Substitutions in a nanobody against a PIN domain protein

The target is a PIN domain-containing protein from Actinomycetota: MADRPPERIAVSVVTIGELRLGVLAAEDGFVRAQRLRTLSRAEALDPLPVDGEVADAWARLSLSLRVADRRMPLNDSWIAATAMAHRIPVVSQDNDYDDVPGVMVLRV

The starting nanobody, numbered sequentially along the chain, is: QVQLQESGGGLVQAGGSLRLSCAASGNISSIDNMGWYRQAPGKEREFVAGIRGDSTFYADSVKGRFTISRDNAKNTVYLQMNSLKPEDTAVYYCAAFSLRYGEAYWGQGTQVTVSS

Here is the predicted structure of the unmutated complex.
């Protein structure tokens, strides 16, 4: 009764880019190793590309935000659009935006 | 399979405090992050707080009032909620996810109601 089945999650190629930047920018070997482990696991999830369906979702999200006079960082908007287009939770390094309709972004 | 069991919800007056608990069991070695989300009636589910290793993260709306912590020996995550407001009223869900398996796990939710 209290048990819920697992939900599949995904990662956006935009998040992969951010993780790779973090690896390249790391100055400490311990930090770099940690970031490499996260990157390797995220890459194994077969990252979702920015395709036509994601672009459509992004345009709809962007208009919705504009009408509401709200701002969202550009990379976060593409990650959210990926989750919207595929109707699947996606992981992110930053989850400060918590009210995107029908979308779950999980912080890594 | 990972199972999450929340407890500690209830009815409390504004300004009061509650402490939520989430006990994890099953194949827990695969879990990367744990945290709390909430959903008020007619609204979308929103992030509240998360913990990964020693790092903690909070939604802006709860910073300074809520504290997430973990007891590794008990595989339990806690959410200490202070200075509660009526807008904190929601079902609070414990969540965990595994990048290794590409899966998210959810608890059944626990109701928190803050009366004015």
């Amino acid at each position: 009764m209290a048990d819920r089945p697992p939900e599949r999650i995904a990662v956006s190629v935009v998040t992969i880019g951010e993780l790779r930047l973090g690896v390249l920018a790391a100055e400490d070997g311990f930090v770099r190793a940690q970031r490499l482990r996260t990157l390797s696991r995220a890459e194994a999830l077969d990252p979702l590309p920015v395709d036509g369906e994601v672009a459509d979702a992004w345009a709809r999200l962007s208009l919705s935000l504009r009408v509401a006079d709200r701002r969202m960082p550009l990379n976060d908007s593409w990650i959210a659009a990926t989750a919207m287009a595929h109707r699947i939770p996606v992981v992110s390094q930053d989850n400060d935006y918590d009210d995107v309709p029908g979308v779950m972004v999980l912080r890594v | 399979q990972v199972q999450l069991q929340e407890s500690g919800g209830g009815l409390v007056q504004a300004g009061g405090s509650l402490r939520l608990s989430c006990a994890a069991s099953g194949n827990i070695s695969s879990i990367d992050n744990m945290g709390w989300y909430r959903q008020a009636p007619g609204k979308e589910r929103e992030f509240v707080a998360g913990i990964r290793g020693d790092s903690t993260f909070y939604a802006d709306s709860v910073k300074g009032r809520f504290t997430i912590s973990r007891d590794n020996a008990k595989n339990t995550v806690y959410l200490q909620m202070n200075s509660l407001k009526p807008e904190d009223t929601a079902v609070y869900y414990c969540a965990a996810f595994s990048l290794r398996y590409g899966e998210a796990y959810w608890g059944q939710g626990t109701q928190v109601t803050v009366s004015s």

All structures and binding effects here are computed predictions, not laboratory measurements.

The first mutant changes phenylalanine 57 to glycine in CDR2, and tyrosine 101 to tryptophan and alanine 104 to lysine in CDR3. Phe57 rests against target Arg107, Tyr101 has no steady partner, and Ala104 shares a backbone hydrogen bond with target Glu7. Predicted binding is reduced. No reliable bound arrangement emerges, so the contacts cannot identify a culprit.

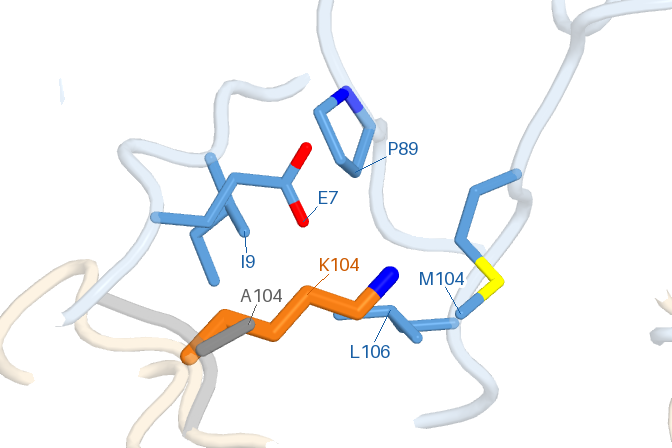
Alanine 104 to lysine, overlaid on the parent pose near target Glu7 and Leu106, with the old side chain gray, the new one orange and target residues blue. Throughout, dashed lines are the polar contacts of just the one model drawn; the text follows the consensus of the predictions, so the two can differ.

The next mutant combines asparagine 33 to valine in CDR1 with glycine 102 to asparagine and glutamate 103 to serine in CDR3. Asn33 and Gly102 hydrogen-bond to the target backbone at Arg107 and Ile9 respectively, and Glu103 touches target Pro6. Predicted binding is reduced, and the nanobody cannot be placed with confidence. Valine cannot donate a side-chain hydrogen bond, which may contribute.

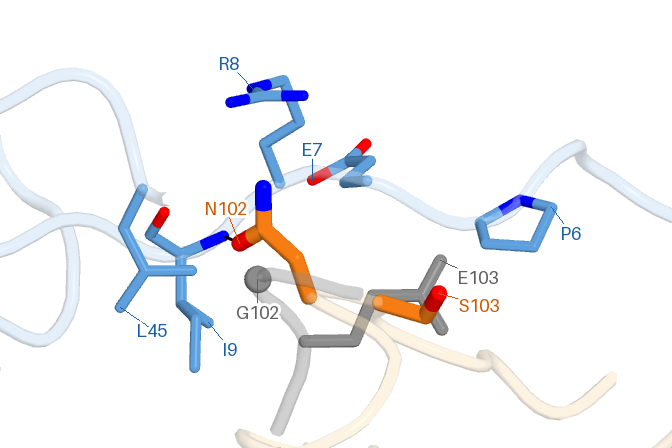
Glycine 102 to asparagine and glutamate 103 to serine, with target Pro6 through Ile9.

Another mutant changes aspartate 32 to glutamine in CDR1, phenylalanine 57 to valine, and leucine 99 to lysine in CDR3. Asp32 forms a salt bridge with target Arg41, Phe57 meets target Arg107, and Leu99 nestles among target Arg41, Leu45, Val91 and Val108. The result is reduced predicted binding, with no dependable pose. Removing an acid near an arginine and putting a positive charge into a largely hydrophobic site are both plausible costs.

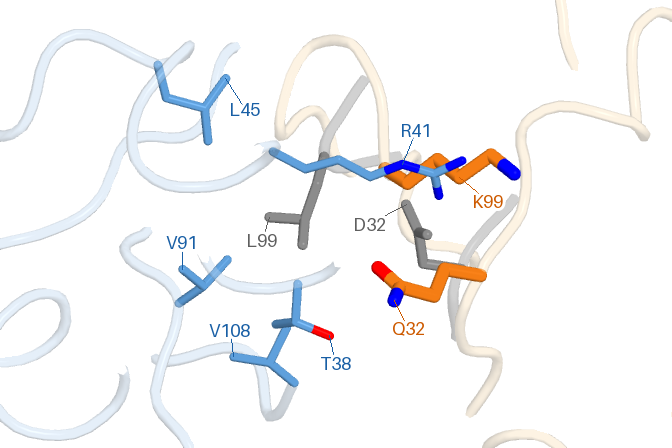
Leucine 99 to lysine and aspartate 32 to glutamine, overlaid on the parent pose near target Arg41, Leu45 and Val91.

Within CDR3, phenylalanine 97 to isoleucine comes together with glycine 102 to tryptophan and glutamate 103 to asparagine. Phe97 lies against target Leu106 and Arg107, while the other two contact target Ile9 and Pro6. Predicted binding is reduced and the pose is uncertain. A bulky tryptophan might disrupt the glycine's backbone pairing, though its effect is not isolated.

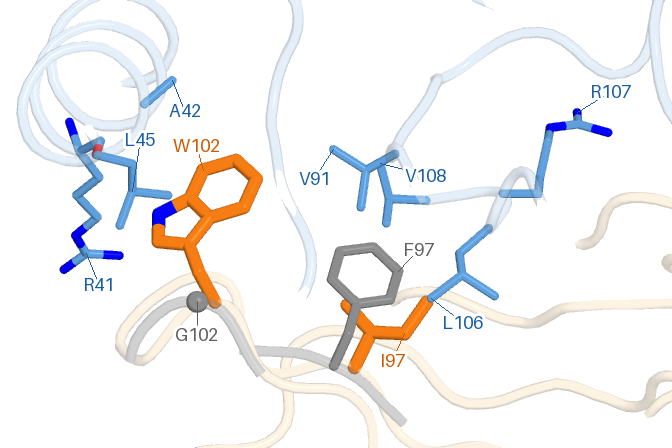
Glycine 102 to tryptophan and phenylalanine 97 to isoleucine, with target Leu45, Val91 and Leu106.

Alanine 104 to aspartate alters only the residue paired with the backbone of target Glu7. This mutant has reduced predicted binding and no trustworthy pose. A likely explanation is that the position tolerates charge poorly, which would also fit the earlier lysine.

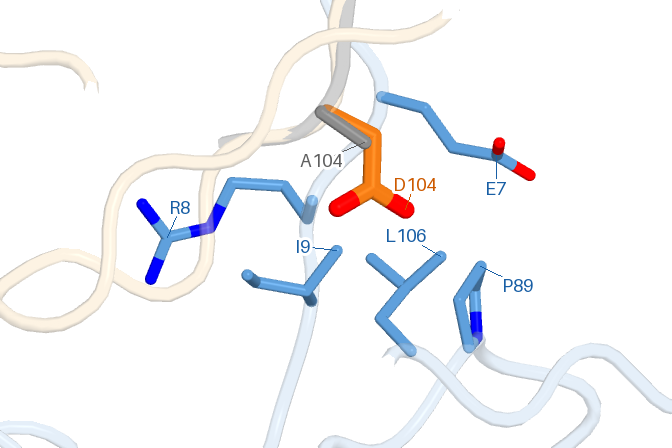
Alanine 104 to aspartate, overlaid on the parent pose near target Glu7, Ile9 and Leu106.

Still on the starting sequence, glutamate 103 to methionine replaces a side chain that touches target Pro6. Predicted binding is improved, and this becomes the parent sequence. Met103 lies along target Pro6, Glu7 and Arg8, so a flexible nonpolar chain probably covers this stretch better. That apparently outweighs lost contacts between binder Arg52 and the target backbone, and between binder Leu99 and target Arg41.

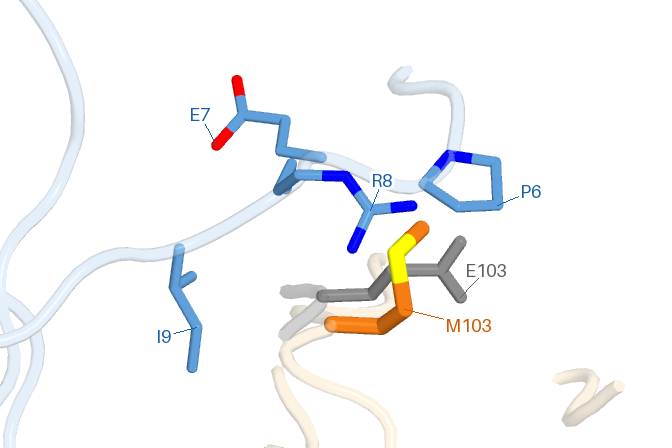
Glutamate 103 to methionine, with target Pro6, Glu7 and Arg8.

The next mutant carries serine 29 to glutamate in CDR1, with phenylalanine 97 to isoleucine and arginine 100 to glutamine in CDR3. Ser29 has no regular partner, Phe97 contacts target Leu106 and Arg107, and Arg100 grazes target Arg41. Together they give improved predicted binding, and all three are kept. Ile97 sits among target Val91, Leu106 and Val108, and the Glu29 backbone hydrogen-bonds to target Arg41. Better hydrophobic fit and less positive charge near that arginine could both help.

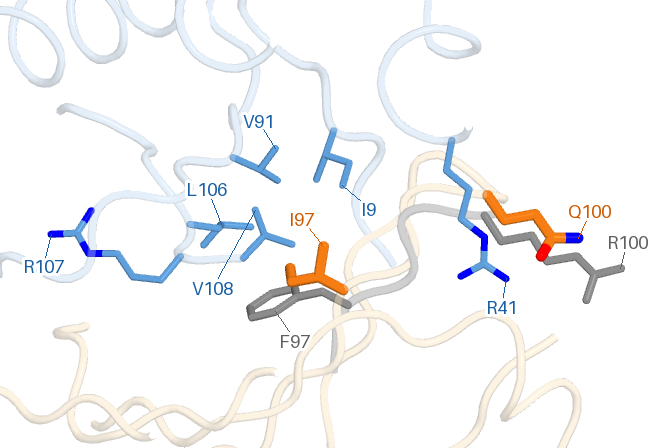
Phenylalanine 97 to isoleucine and arginine 100 to glutamine, with target Arg41, Val91, Leu106 and Val108.

Asparagine 33 to arginine lengthens a CDR1 residue that now rests on target Val108. Predicted binding is improved, so Arg33 joins the parent sequence. It keeps that contact and adds hydrogen bonds to target Gln93 and the backbone of target Ser92 and Val108. Arginine's reach and multiple donors probably let it bridge oxygens that asparagine cannot span.

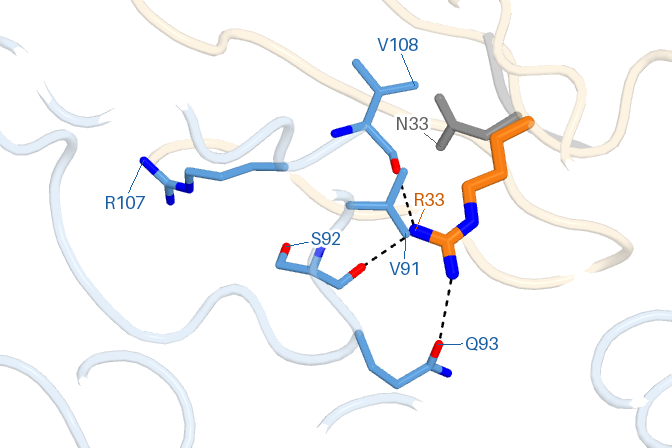
Asparagine 33 to arginine, with target Ser92, Gln93 and Val108.

Tyrosine 101 to glutamate replaces a CDR3 ring that only brushes target Leu45. Predicted binding is essentially unchanged, and the parent sequence stays. Glu101 finds no lasting partner, suggesting this side chain matters little.

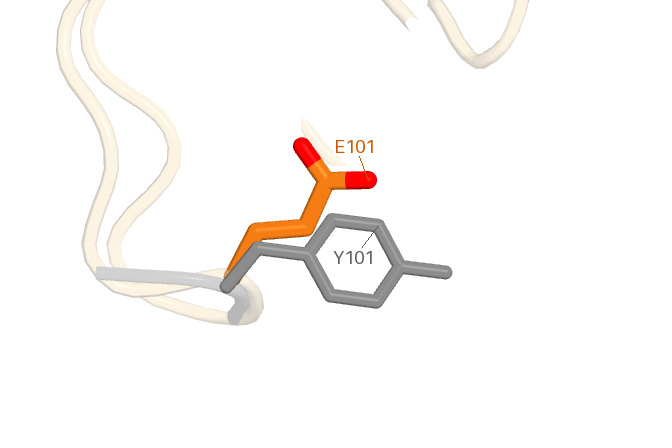
Tyrosine 101 to glutamate, with no target residue near enough to draw.

Glycine 35 to phenylalanine adds a ring in CDR1, where the glycine sits at the edge of contact with target Val108. Here predicted binding is reduced. Phe35 does reach that valine, but binder Tyr37 loses contact with it and binder Arg33 loses its bonds to the target backbone. The ring seems to crowd out more useful neighbors.

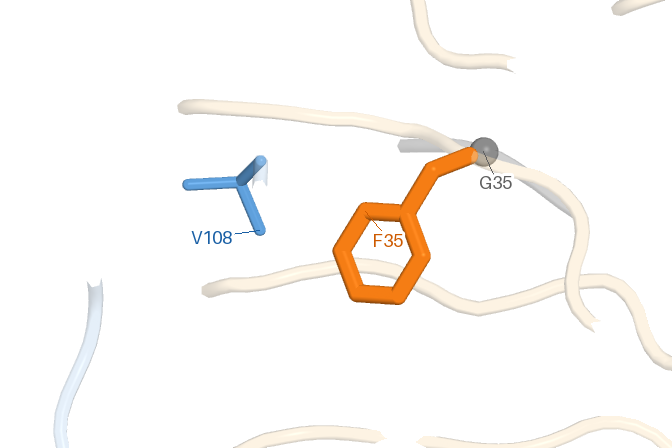
Glycine 35 to phenylalanine, with target Val108.

Glycine 53 to leucine in CDR2 is next combined with alanine 95 to methionine and tyrosine 101 to glutamate in CDR3. Gly53 has no steady contact, Ala95 just reaches target Val108, and Tyr101 skims target Leu45. Predicted binding is improved, and all three carry forward. Leu53 meets target Gln34, while Met95 lies against target Leu106 and Val108. Since Glu101 alone is neutral, the gain likely comes from one or both of the larger hydrophobic side chains.

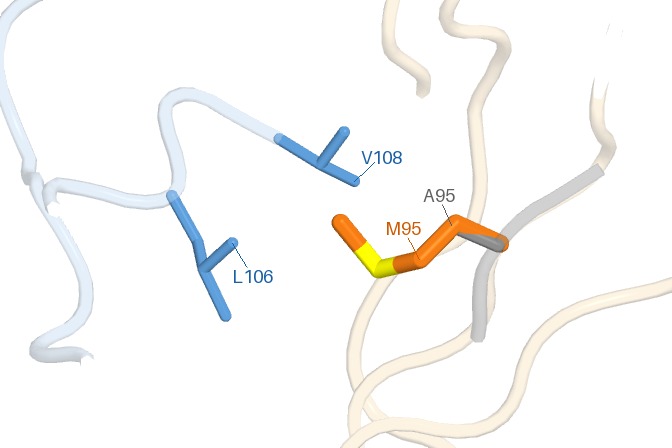
Alanine 95 to methionine, with target Leu106 and Val108.

Isoleucine 97 to serine changes the CDR3 residue seated among target Val91, Leu106 and Val108. Predicted binding is sharply reduced. Ser97 merely grazes target Ile9, and binder Glu29 and Ser30 lose their backbone bonds to target Arg41. A small polar residue presumably leaves the hydrophobic patch uncovered and loosens the neighboring loop.

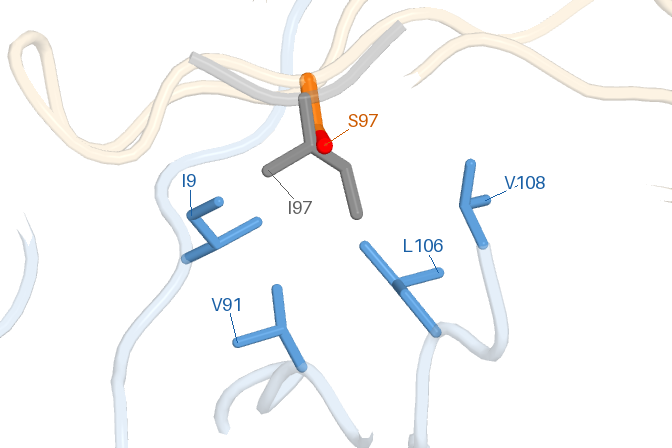
Isoleucine 97 to serine, with target Ile9, Val91, Leu106 and Val108.

Another mutant changes serine 30 to proline and glycine 35 to serine in CDR1, plus serine 98 to threonine in CDR3. The Ser30 backbone bonds to target Arg41, while Gly35 and Ser98 lightly touch target Val108 and Ile9 respectively. The combination shows reduced predicted binding. Pro30 keeps the bond, Ser35 gains one to the backbone of target Arg107, and Thr98 has no steady partner. However, binder Glu29 loses its bond to target Arg41 and binder Arg33 releases the target backbone, which may outweigh the gain.

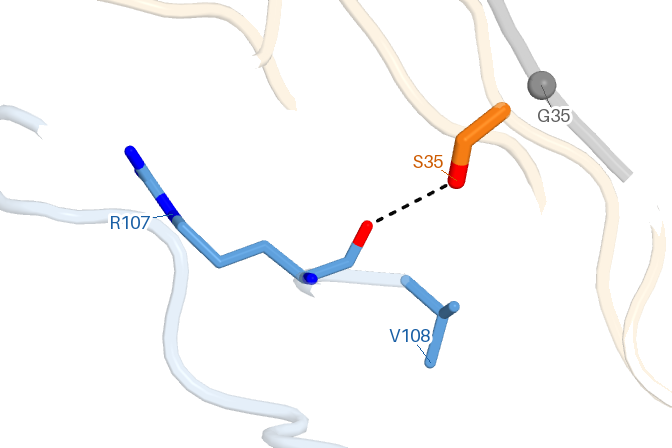
Glycine 35 to serine, with target Arg107 and Val108.

Arginine 52 to serine shortens a CDR2 side chain that by now hydrogen-bonds to the backbone of target Ser92 and Gln93. Predicted binding is reduced. Ser52 makes no stable contact, and binder Arg33 also loses its bonds to those two residues, suggesting that the arginines support each other.

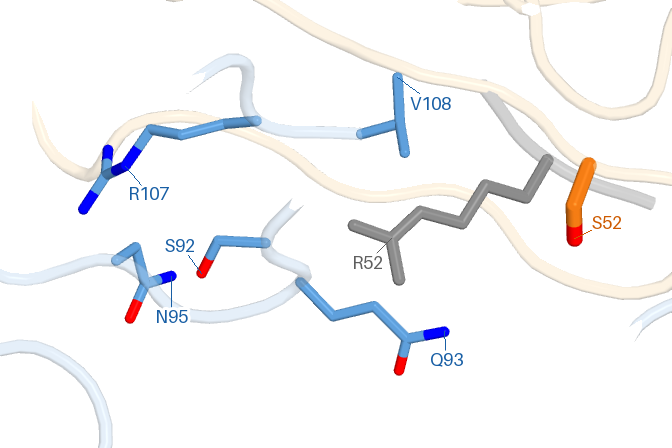
Arginine 52 to serine, with target Ser92, Gln93 and Asn95.

Phenylalanine 57 to tyrosine is joined by glycine 102 to arginine and tyrosine 105 to tryptophan, the latter two in CDR3. Phe57 now leans on target Asn95, Gly102 pairs with the backbone of target Ile9, and Tyr105 covers target Pro6. Predicted binding is greatly reduced, leaving no credible pose. Every mutant replacing Gly102 loses its pose, which makes that position a suspect, although it is never changed alone.

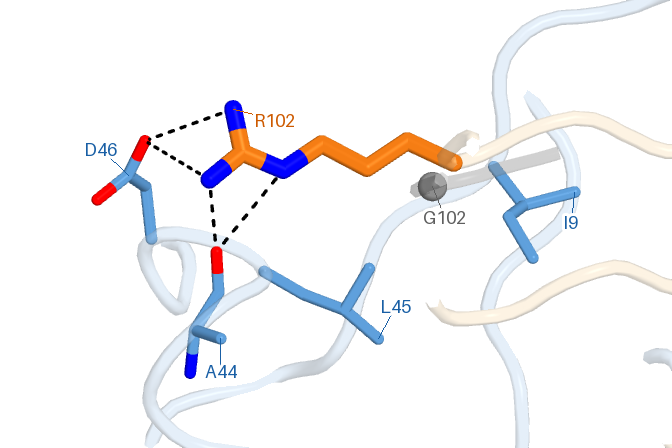
Glycine 102 to arginine, with target Ile9, Leu45 and Asp46.

Isoleucine 31 to serine and glycine 35 to aspartate in CDR1 come with phenylalanine 57 to isoleucine. Ile31 and Gly35 make marginal contact with target Arg41 and Val108 respectively, and Phe57 touches target Asn95. The outcome is strongly reduced predicted binding. The nanobody shifts, Ile57 meets target Arg107, and Asp35 has no steady partner. Target Arg41 trades its salt bridge with binder Asp32 for one with binder Glu29 and loses its bonds to the CDR1 backbone. Limited room at position 35 would fit all three replacements tried there, but the other substitutions may contribute.

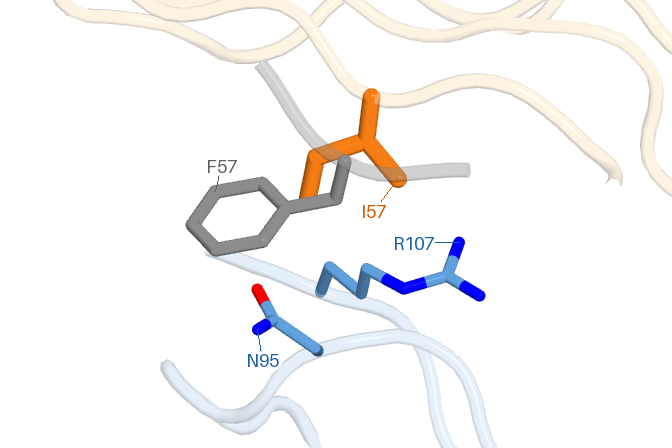
Phenylalanine 57 to isoleucine, with target Asn95 and Arg107.

The best design carries Glu29, Arg33, Leu53, Met95, Ile97, Gln100, Glu101 and Met103. Its interface is confidently modelled, and its predicted binding is greatly improved over the start: QVQLQESGGGLVQAGGSLRLSCAASGNIESIDRMGWYRQAPGKEREFVAGIRLDSTFYADSVKGRFTISRDNAKNTVYLQMNSLKPEDTAVYYCMAISLQEGMAYWGQGTQVTVSS

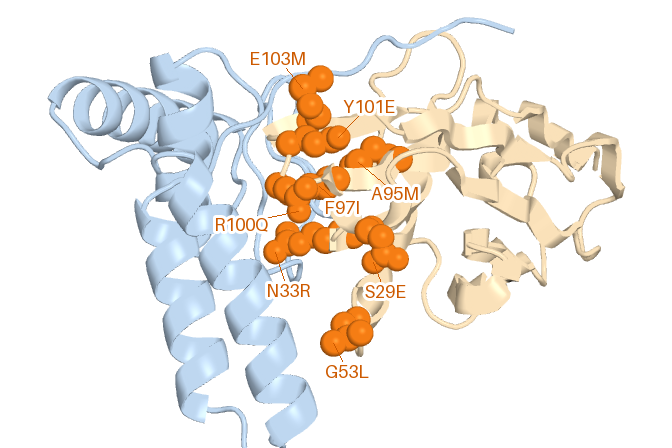
The final complex, with the target pale blue, the nanobody pale orange and side chains that differ from the start as orange spheres.

The predictions favor a binder that covers target Val91, Leu106 and Val108 with nonpolar side chains. Binder Ile97 has the clearest support, with Met95 and Leu99 alongside it. They also favor long hydrogen-bond donors, binder Arg33 and Arg52, facing target Ser92 and Gln93. Along target Pro6 to Ile9, the preferred arrangement pairs backbones through the binder's small Gly102 and Ala104, with Met103 between them covering the surface. Target Arg41 is met by binder Asp32, Gln100 and the CDR1 backbone, though their separate contributions are untested.

The same predictions argue against a small polar residue at binder position 97, shortening Arg52, or placing charge at 104. Glycine looks safest at 35 and, less certainly, at 102, while position 101 accepts either tyrosine or glutamate. A new contact appears to be a poor trade when it costs Arg33 its hydrogen bonds.